The surface covered by the starting nanobody lay on a CARDB domain-containing protein from Katanobacteria. It comprised the target's N-terminal segment, an exposed strand edge, and neighbouring aliphatic and aromatic side chains.

Target sequence: MGQVLPTQFQGENASIPWVLSFTWATTVSSPTSVTAYKNGSDVSSTVLSGSNSVSGTNLTLKNLGSTTGGELYIIDIVVAVDGVTDEWWLPVQVLKETTGKTT

Starting nanobody: QVQLVESGGGSVQAGGSLRLSCAASGRSLSDFTNAWFRQAPGKERENVAVIYRGSGRTYYAESVKGRFTISRDNAKNTVYLQMNSLKPEDTAVYYCAAEGPTIKSPYGVIPDDYWGQGTQVTVSS

A model of the two together, with the target as the first chain:
């Protein structure tokens, strides 16, 4: 089971390259996998675009976009940090862009 | 959010033992990879020991292998560093950490690593 990261938020019309920065580490490898789930279903081909990349100890994920407002996506990241493969879950709550600023 | 508090540091003669404790509040430490780091005056901080999330597999710096043992007590939400056969070169401030990435985006920067304030260990010859 992956380590659950703090939930992030993005608008339904945004395309966001989320970055995991392992500031305490020396090395980060290209990820073994990066998968997006909605309701337990793999929706990666729908909502992930572009490429994952590593620069120093920063892992830039494929852009999360083409999402549906009101839905929760879990990005499941499997990557070696300092030679040890581990798993992180990045929850992203997608907001509907027409209603988010009123009380 | 996690608060970490180290304890158990102090002065000891070479060859002695100390046990450091790192008590956490907030989230369970078992949800993180936990580590001990140390920093001696004028030196860079170094990783001393790690206990990995899930499996509980451990890693030790070469300078402490066979002498130090990291462990975790989930019921007390506490990570320990048992330090045996202490040497003057082990003198440092010891920090515990709950390791995690910092999340960056156009919206900002959200850290998910947590660190204690440090506890001093002094080993005299």

Residues were numbered sequentially along each chain, without an antibody numbering scheme. The binder's CDR3 ran along target V19 and S21 and reached L5, L20 and W88, while CDR1 and CDR2 lay near target Q3 and D86. All structures and changes in binding came from computation, not experiment. Each mutant was made from, and compared with, the best design at that point, termed the template.

## Y52L and P101W

In short, the prediction for Y52L with P101W was far worse binding. In the template, Y52 in CDR2 rested on target V84, and P101 in CDR3 sat among target L5, L20, F22 and W88. The mutant could not be placed reliably. Tryptophan may have been too bulky for that site, although the two substitutions could not be separated.

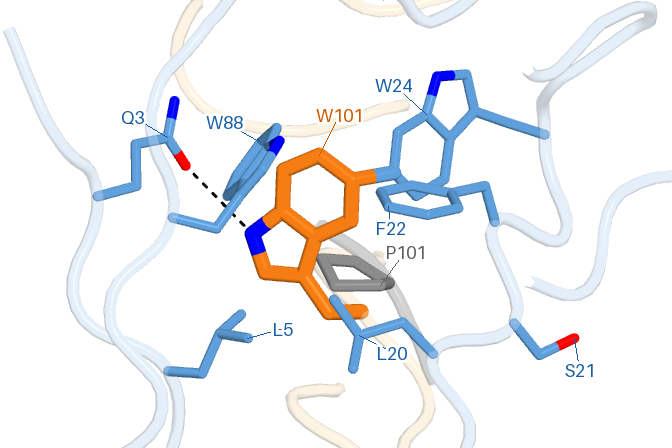
P101W near target L5, L20, F22 and W88, with the old side chain gray, the new one orange and target residues blue. Dashes in these pictures mark polar contacts in a single prediction; the text counts only contacts that most of the models share.

## Y59L

Following Y59L, the target was predicted to be bound less well. Neither side chain at this CDR2 position touched the target consistently. Binder I103 lost contact with target L5, but the local contacts offered no explanation.

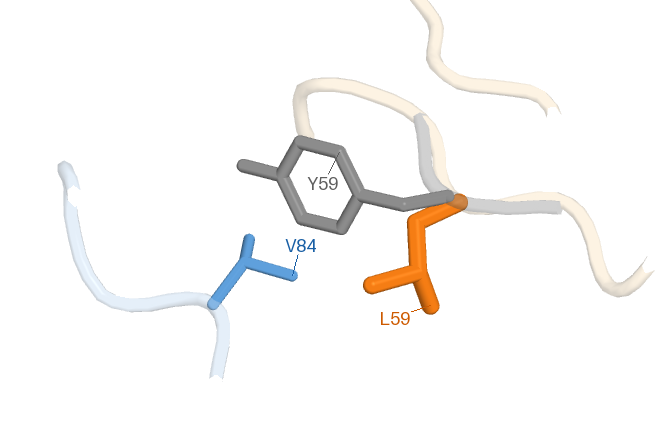
Y59L near target V84, with the old binder laid onto the new pose.

## F32S and I110Q

The sequence containing F32S and I110Q bound far more loosely in the prediction. F32 in CDR1 had lain against target Q3, and I110 in CDR3 against target P6. No dependable complex emerged, perhaps because polar side chains replaced hydrophobic packing at one or both sites.

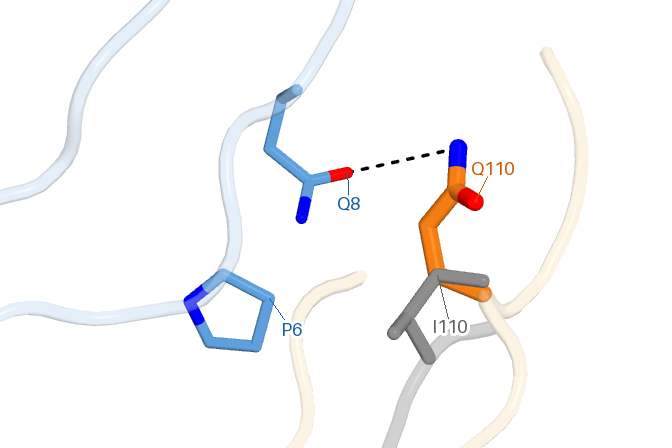
I110Q beside target P6 and Q8.

## G100E

The modelled effect of G100E was to reduce binding sharply. The backbone of this CDR3 glycine had hydrogen-bonded to target W24, whereas the mutant's placement was uncertain. The loop probably had little room for a side chain here, or needed glycine's conformational freedom.

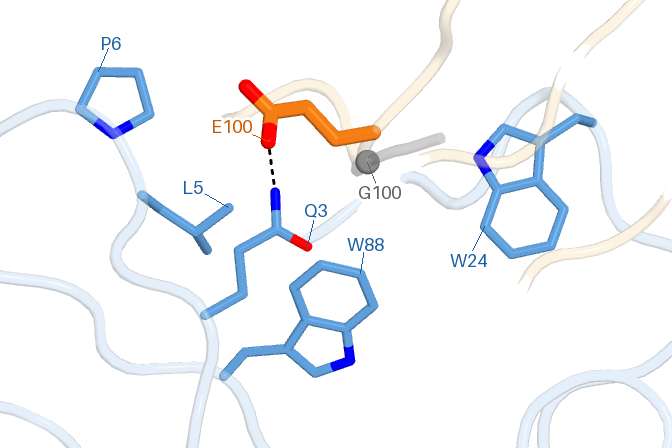
G100E among target Q3, L5, W24 and W88.

## R53K and G100S

The mutant carrying R53K and G100S was judged a weaker binder by the model. In CDR2, lysine kept arginine's salt bridge to target D86 and touched W88, but lost hydrogen bonds to the backbone of target M1 and E87. S100 bonded to target Q3 in place of W24, and binder I103 and I110 lost contact with target L5 and P6, respectively. Either substitution could have been responsible.

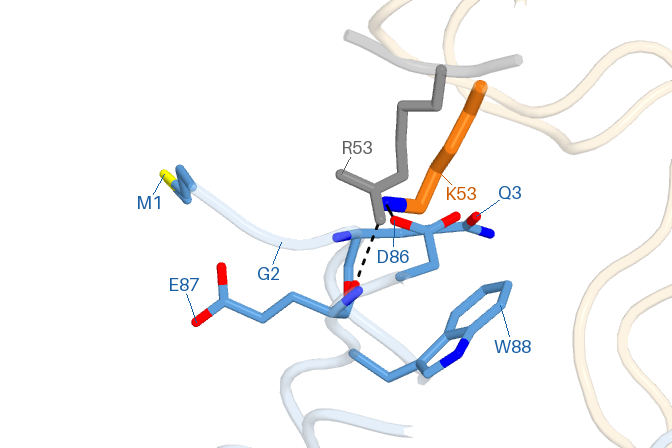
R53K near target Q3, D86 and W88.

## R27Y and D31M

With R27Y and D31M in CDR1, the binder was expected to hold the target much less tightly. Tyrosine lost the hydrogen bond from R27 to the target V4 backbone, while methionine, like aspartate, only grazed target Q3. CDR2 also lost contacts with target G2, Q3 and V84, suggesting that the disturbance had spread between loops.

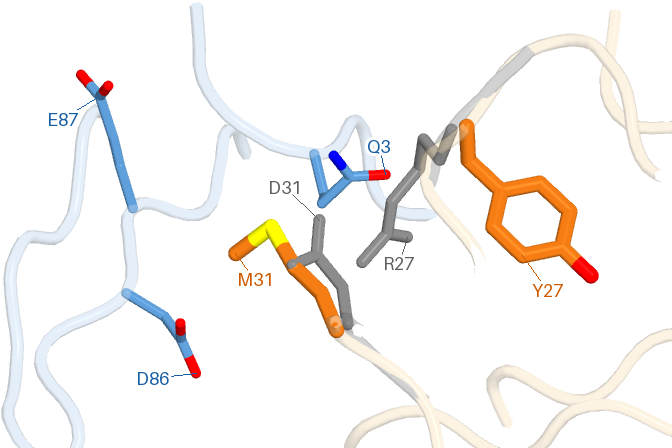
D31M and R27Y with target Q3, D86 and E87, the old binder laid onto the new pose.

## K104H

The computed effect of K104H was essentially neutral. Histidine preserved this CDR3 position's backbone pairing with target V19 but lost contact with S21, and the hydrogen bond to target W24 passed from binder G100 to E99. The main chain apparently mattered more here than the charge. The template kept lysine.

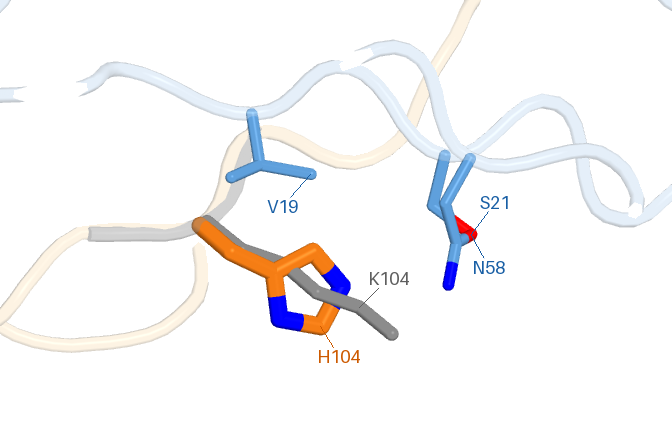
K104H beside target V19, S21 and N58.

## T102Y and D113M

After T102Y and D113M in CDR3, predicted binding fell below the template's. Y102 retained the backbone pairing with target S21 and reached T23, while M113 packed against target W24, which aspartate had scarcely touched. These added contacts did not account for the decline.

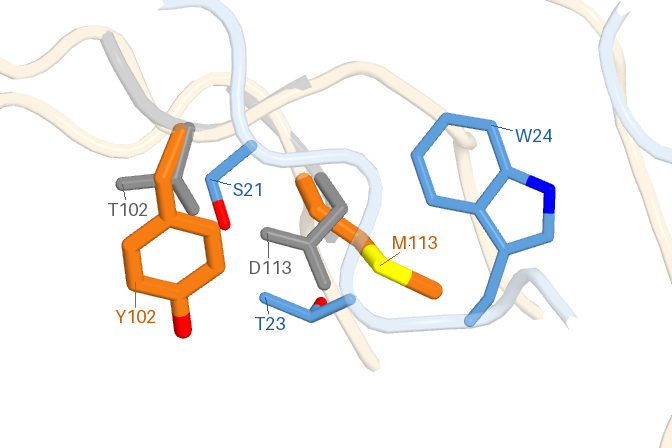
T102Y and D113M near target S21, T23 and W24.

## Y59L and E99L

The sequence containing Y59L and E99L was predicted to bind more tightly, and became the template. L59 brushed target V84, while L99 in CDR3 kept glutamate's backbone hydrogen bond to target Q3 and its packing against W24. Since Y59L alone had been unfavorable, the gain pointed to E99L. Leucine probably suited the tryptophan ring better than a carboxylate, which is costly to shield from water.

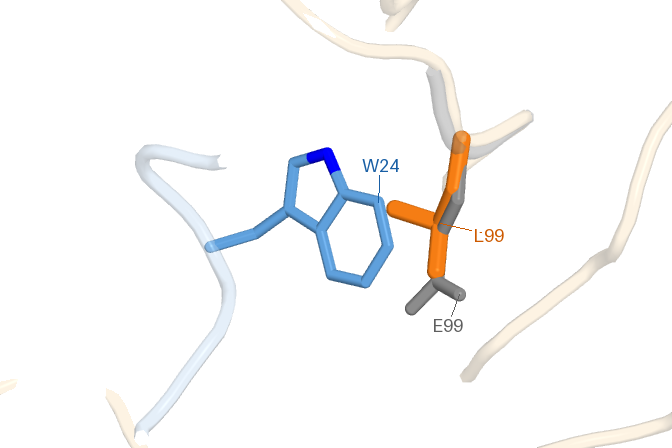
E99L beside target W24.

## D31S and Y107F

Together, D31S and Y107F reduced modelled binding. Position 31 remained marginal to target Q3, and F107 in CDR3 lay against target Q10, I16 and W18, as tyrosine had. Binder R27 and D112 even gained hydrogen bonds, to target V4 and Q3, leaving the loss unexplained.

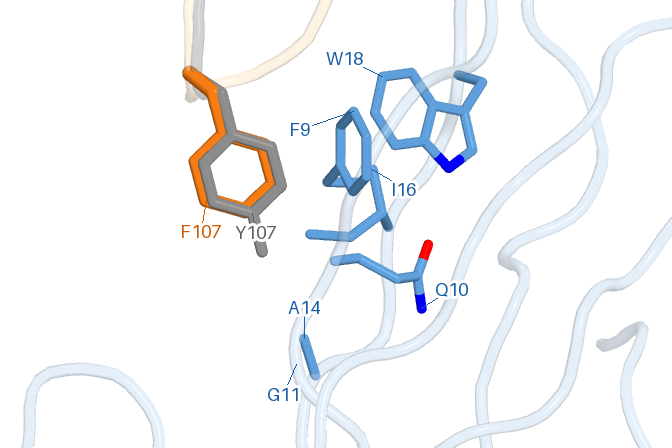
Y107F among target Q10, I16 and W18.

## R53S and I103L

The mutant with R53S and I103L was judged better in predicted binding, and both were carried forward. Serine still touched target Q3 but gave up arginine's contacts with M1 and G2. In CDR3, L103 retained target L5, Q8 and L90, exchanging P6 and W18 for L20. Binder R27 and D31 gained hydrogen bonds to the target V4 backbone, and R27 met P6, although L99 and I110 lost their contacts with target Q3 and P6. This comparison alone could not apportion the gain.

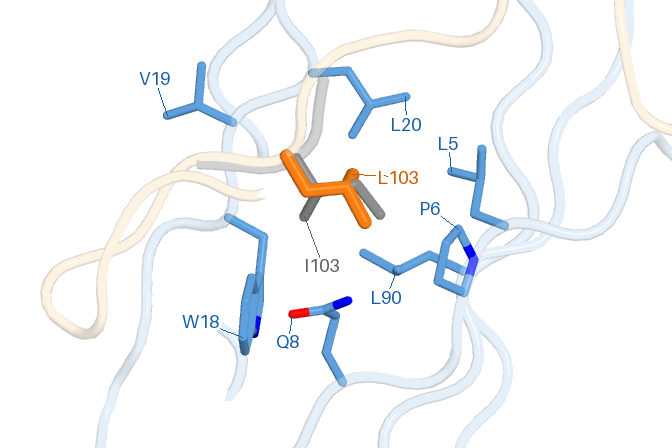
I103L among target L5, Q8, L20 and L90.

## S53R

Following the reversion S53R, the binder was expected to bind less tightly. Arginine formed a salt bridge with target D86 and hydrogen bonds to the M1 and E87 backbone, but binder R27 and D31 lost their bonds to target V4. Serine was therefore preferred alongside L103, possibly because a small residue let the target's N-terminal segment settle against CDR1.

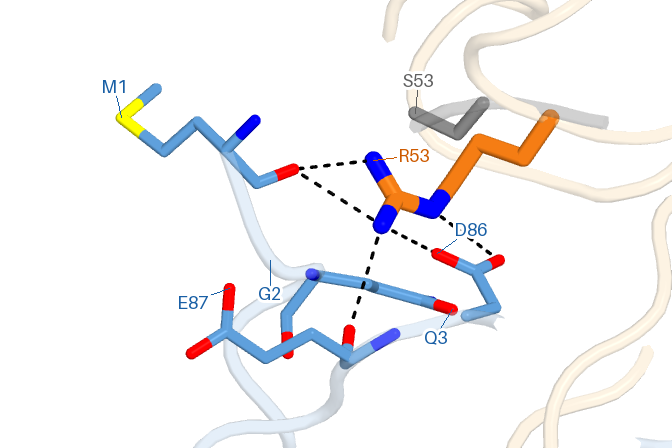
S53R near target M1, D86 and E87.

## D31E

In a word, the prediction for D31E was worse. Aspartate had packed against target V4 and hydrogen-bonded to its backbone, whereas glutamate only skimmed Q3 and V4. Binder R27 also left target P6, though Y52 gained a bond to target D82. With charge unchanged, the extra methylene probably misplaced the carboxylate.

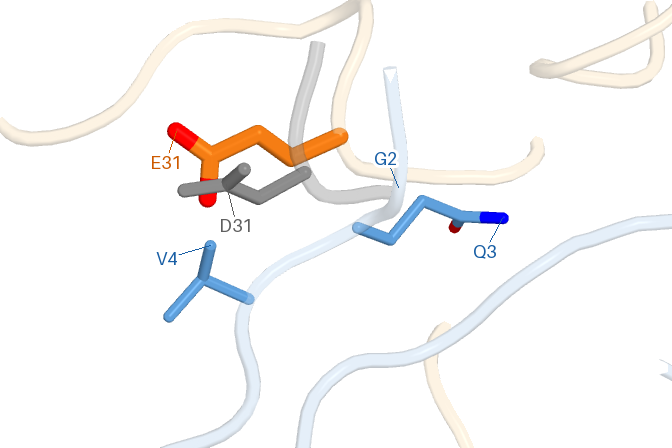
D31E beside target G2, Q3 and V4.

## T33V

Following T33V, the target was predicted to be bound better, and this mutant became the template. Valine kept the CDR1 threonine's backbone hydrogen bond to target Q3 and its packing against W24, and added W88. Replacing a hydroxyl with a methyl preserved the shape and presumably suited the two aromatic rings.

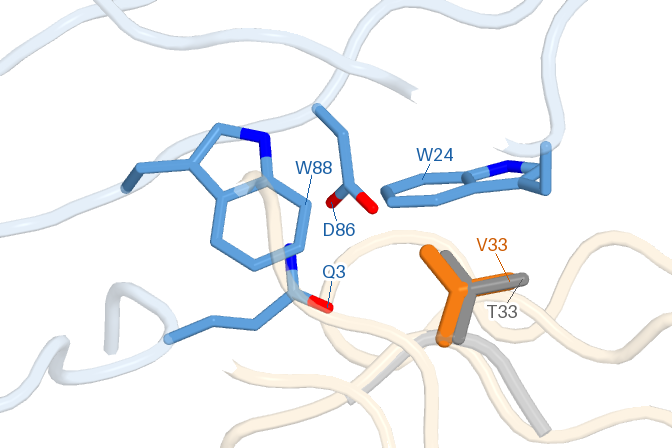
T33V near target Q3, W24 and W88.

## P101I

The sequence containing P101I bound much more loosely in the model. Isoleucine still met target L5, L20, F22 and W88, but lost W24. Despite a few new contacts elsewhere, binder R27 and D31 lost their hold on target V4. As the earlier tryptophan mutant had hinted, the site seemed to need proline's compact ring or constrained backbone, beyond hydrophobicity alone.

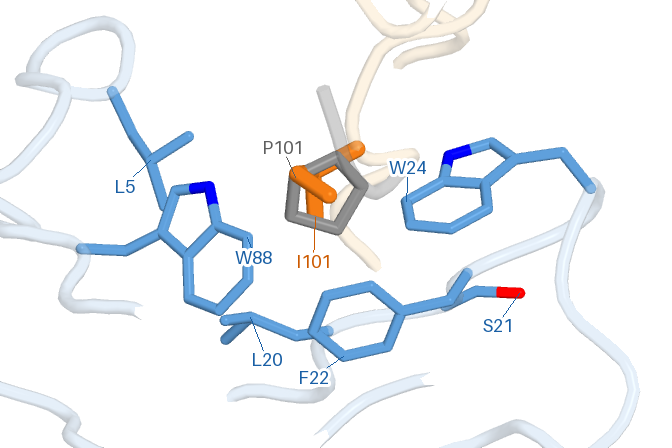
P101I among target L5, L20, F22, W24 and W88.

## V33I and Y52F

V33I and Y52F left computed binding about as it was, and neither was retained. I33 reproduced valine's contacts with target Q3, W24 and W88, and F52 matched tyrosine's packing against target V84 and D86. Binder S55 gained a backbone hydrogen bond to target D86. The extra carbon and the missing hydroxyl appeared tolerable, at least together.

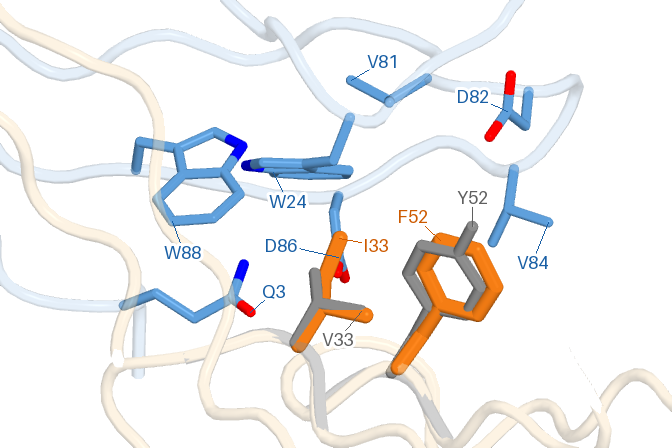
V33I and Y52F near target W24, V84, D86 and W88.

## What the target required

The best design carried T33V, R53S, Y59L, E99L and I103L. It had a confidently modelled interface and was predicted to bind far better than the starting nanobody.

Final nanobody: QVQLVESGGGSVQAGGSLRLSCAASGRSLSDFVNAWFRQAPGKERENVAVIYSGSGRTLYAESVKGRFTISRDNAKNTVYLQMNSLKPEDTAVYYCAALGPTLKSPYGVIPDDYWGQGTQVTVSS

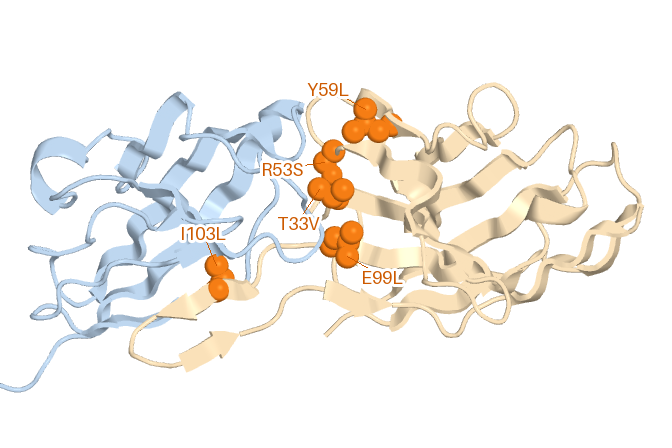
The final complex, with the target pale blue, the binder pale orange and side chains differing from the start as orange spheres.

The predictions favored a compact hydrophobic centre: binder P101 among target L5, L20, F22, W24 and W88, with aliphatic residues at 33 and 99 against W24 and at 103 against L5, L20 and L90. Binder positions 102 and 104 paired through their backbones with target S21 and V19, while aromatic residues at 52 and 107 covered target V84 and W18. Near the target's N-terminus, the preferred arrangement had R27 and the short D31 bonded to the V4 backbone, with a small serine at 53.

The predictions argued against replacing G100 or P101, lengthening D31, or placing a charge at 99. Polar replacements at 32 and 110 were also disfavored, though tested only together. Added contacts, even a salt bridge to target D86, did not by themselves improve predicted binding.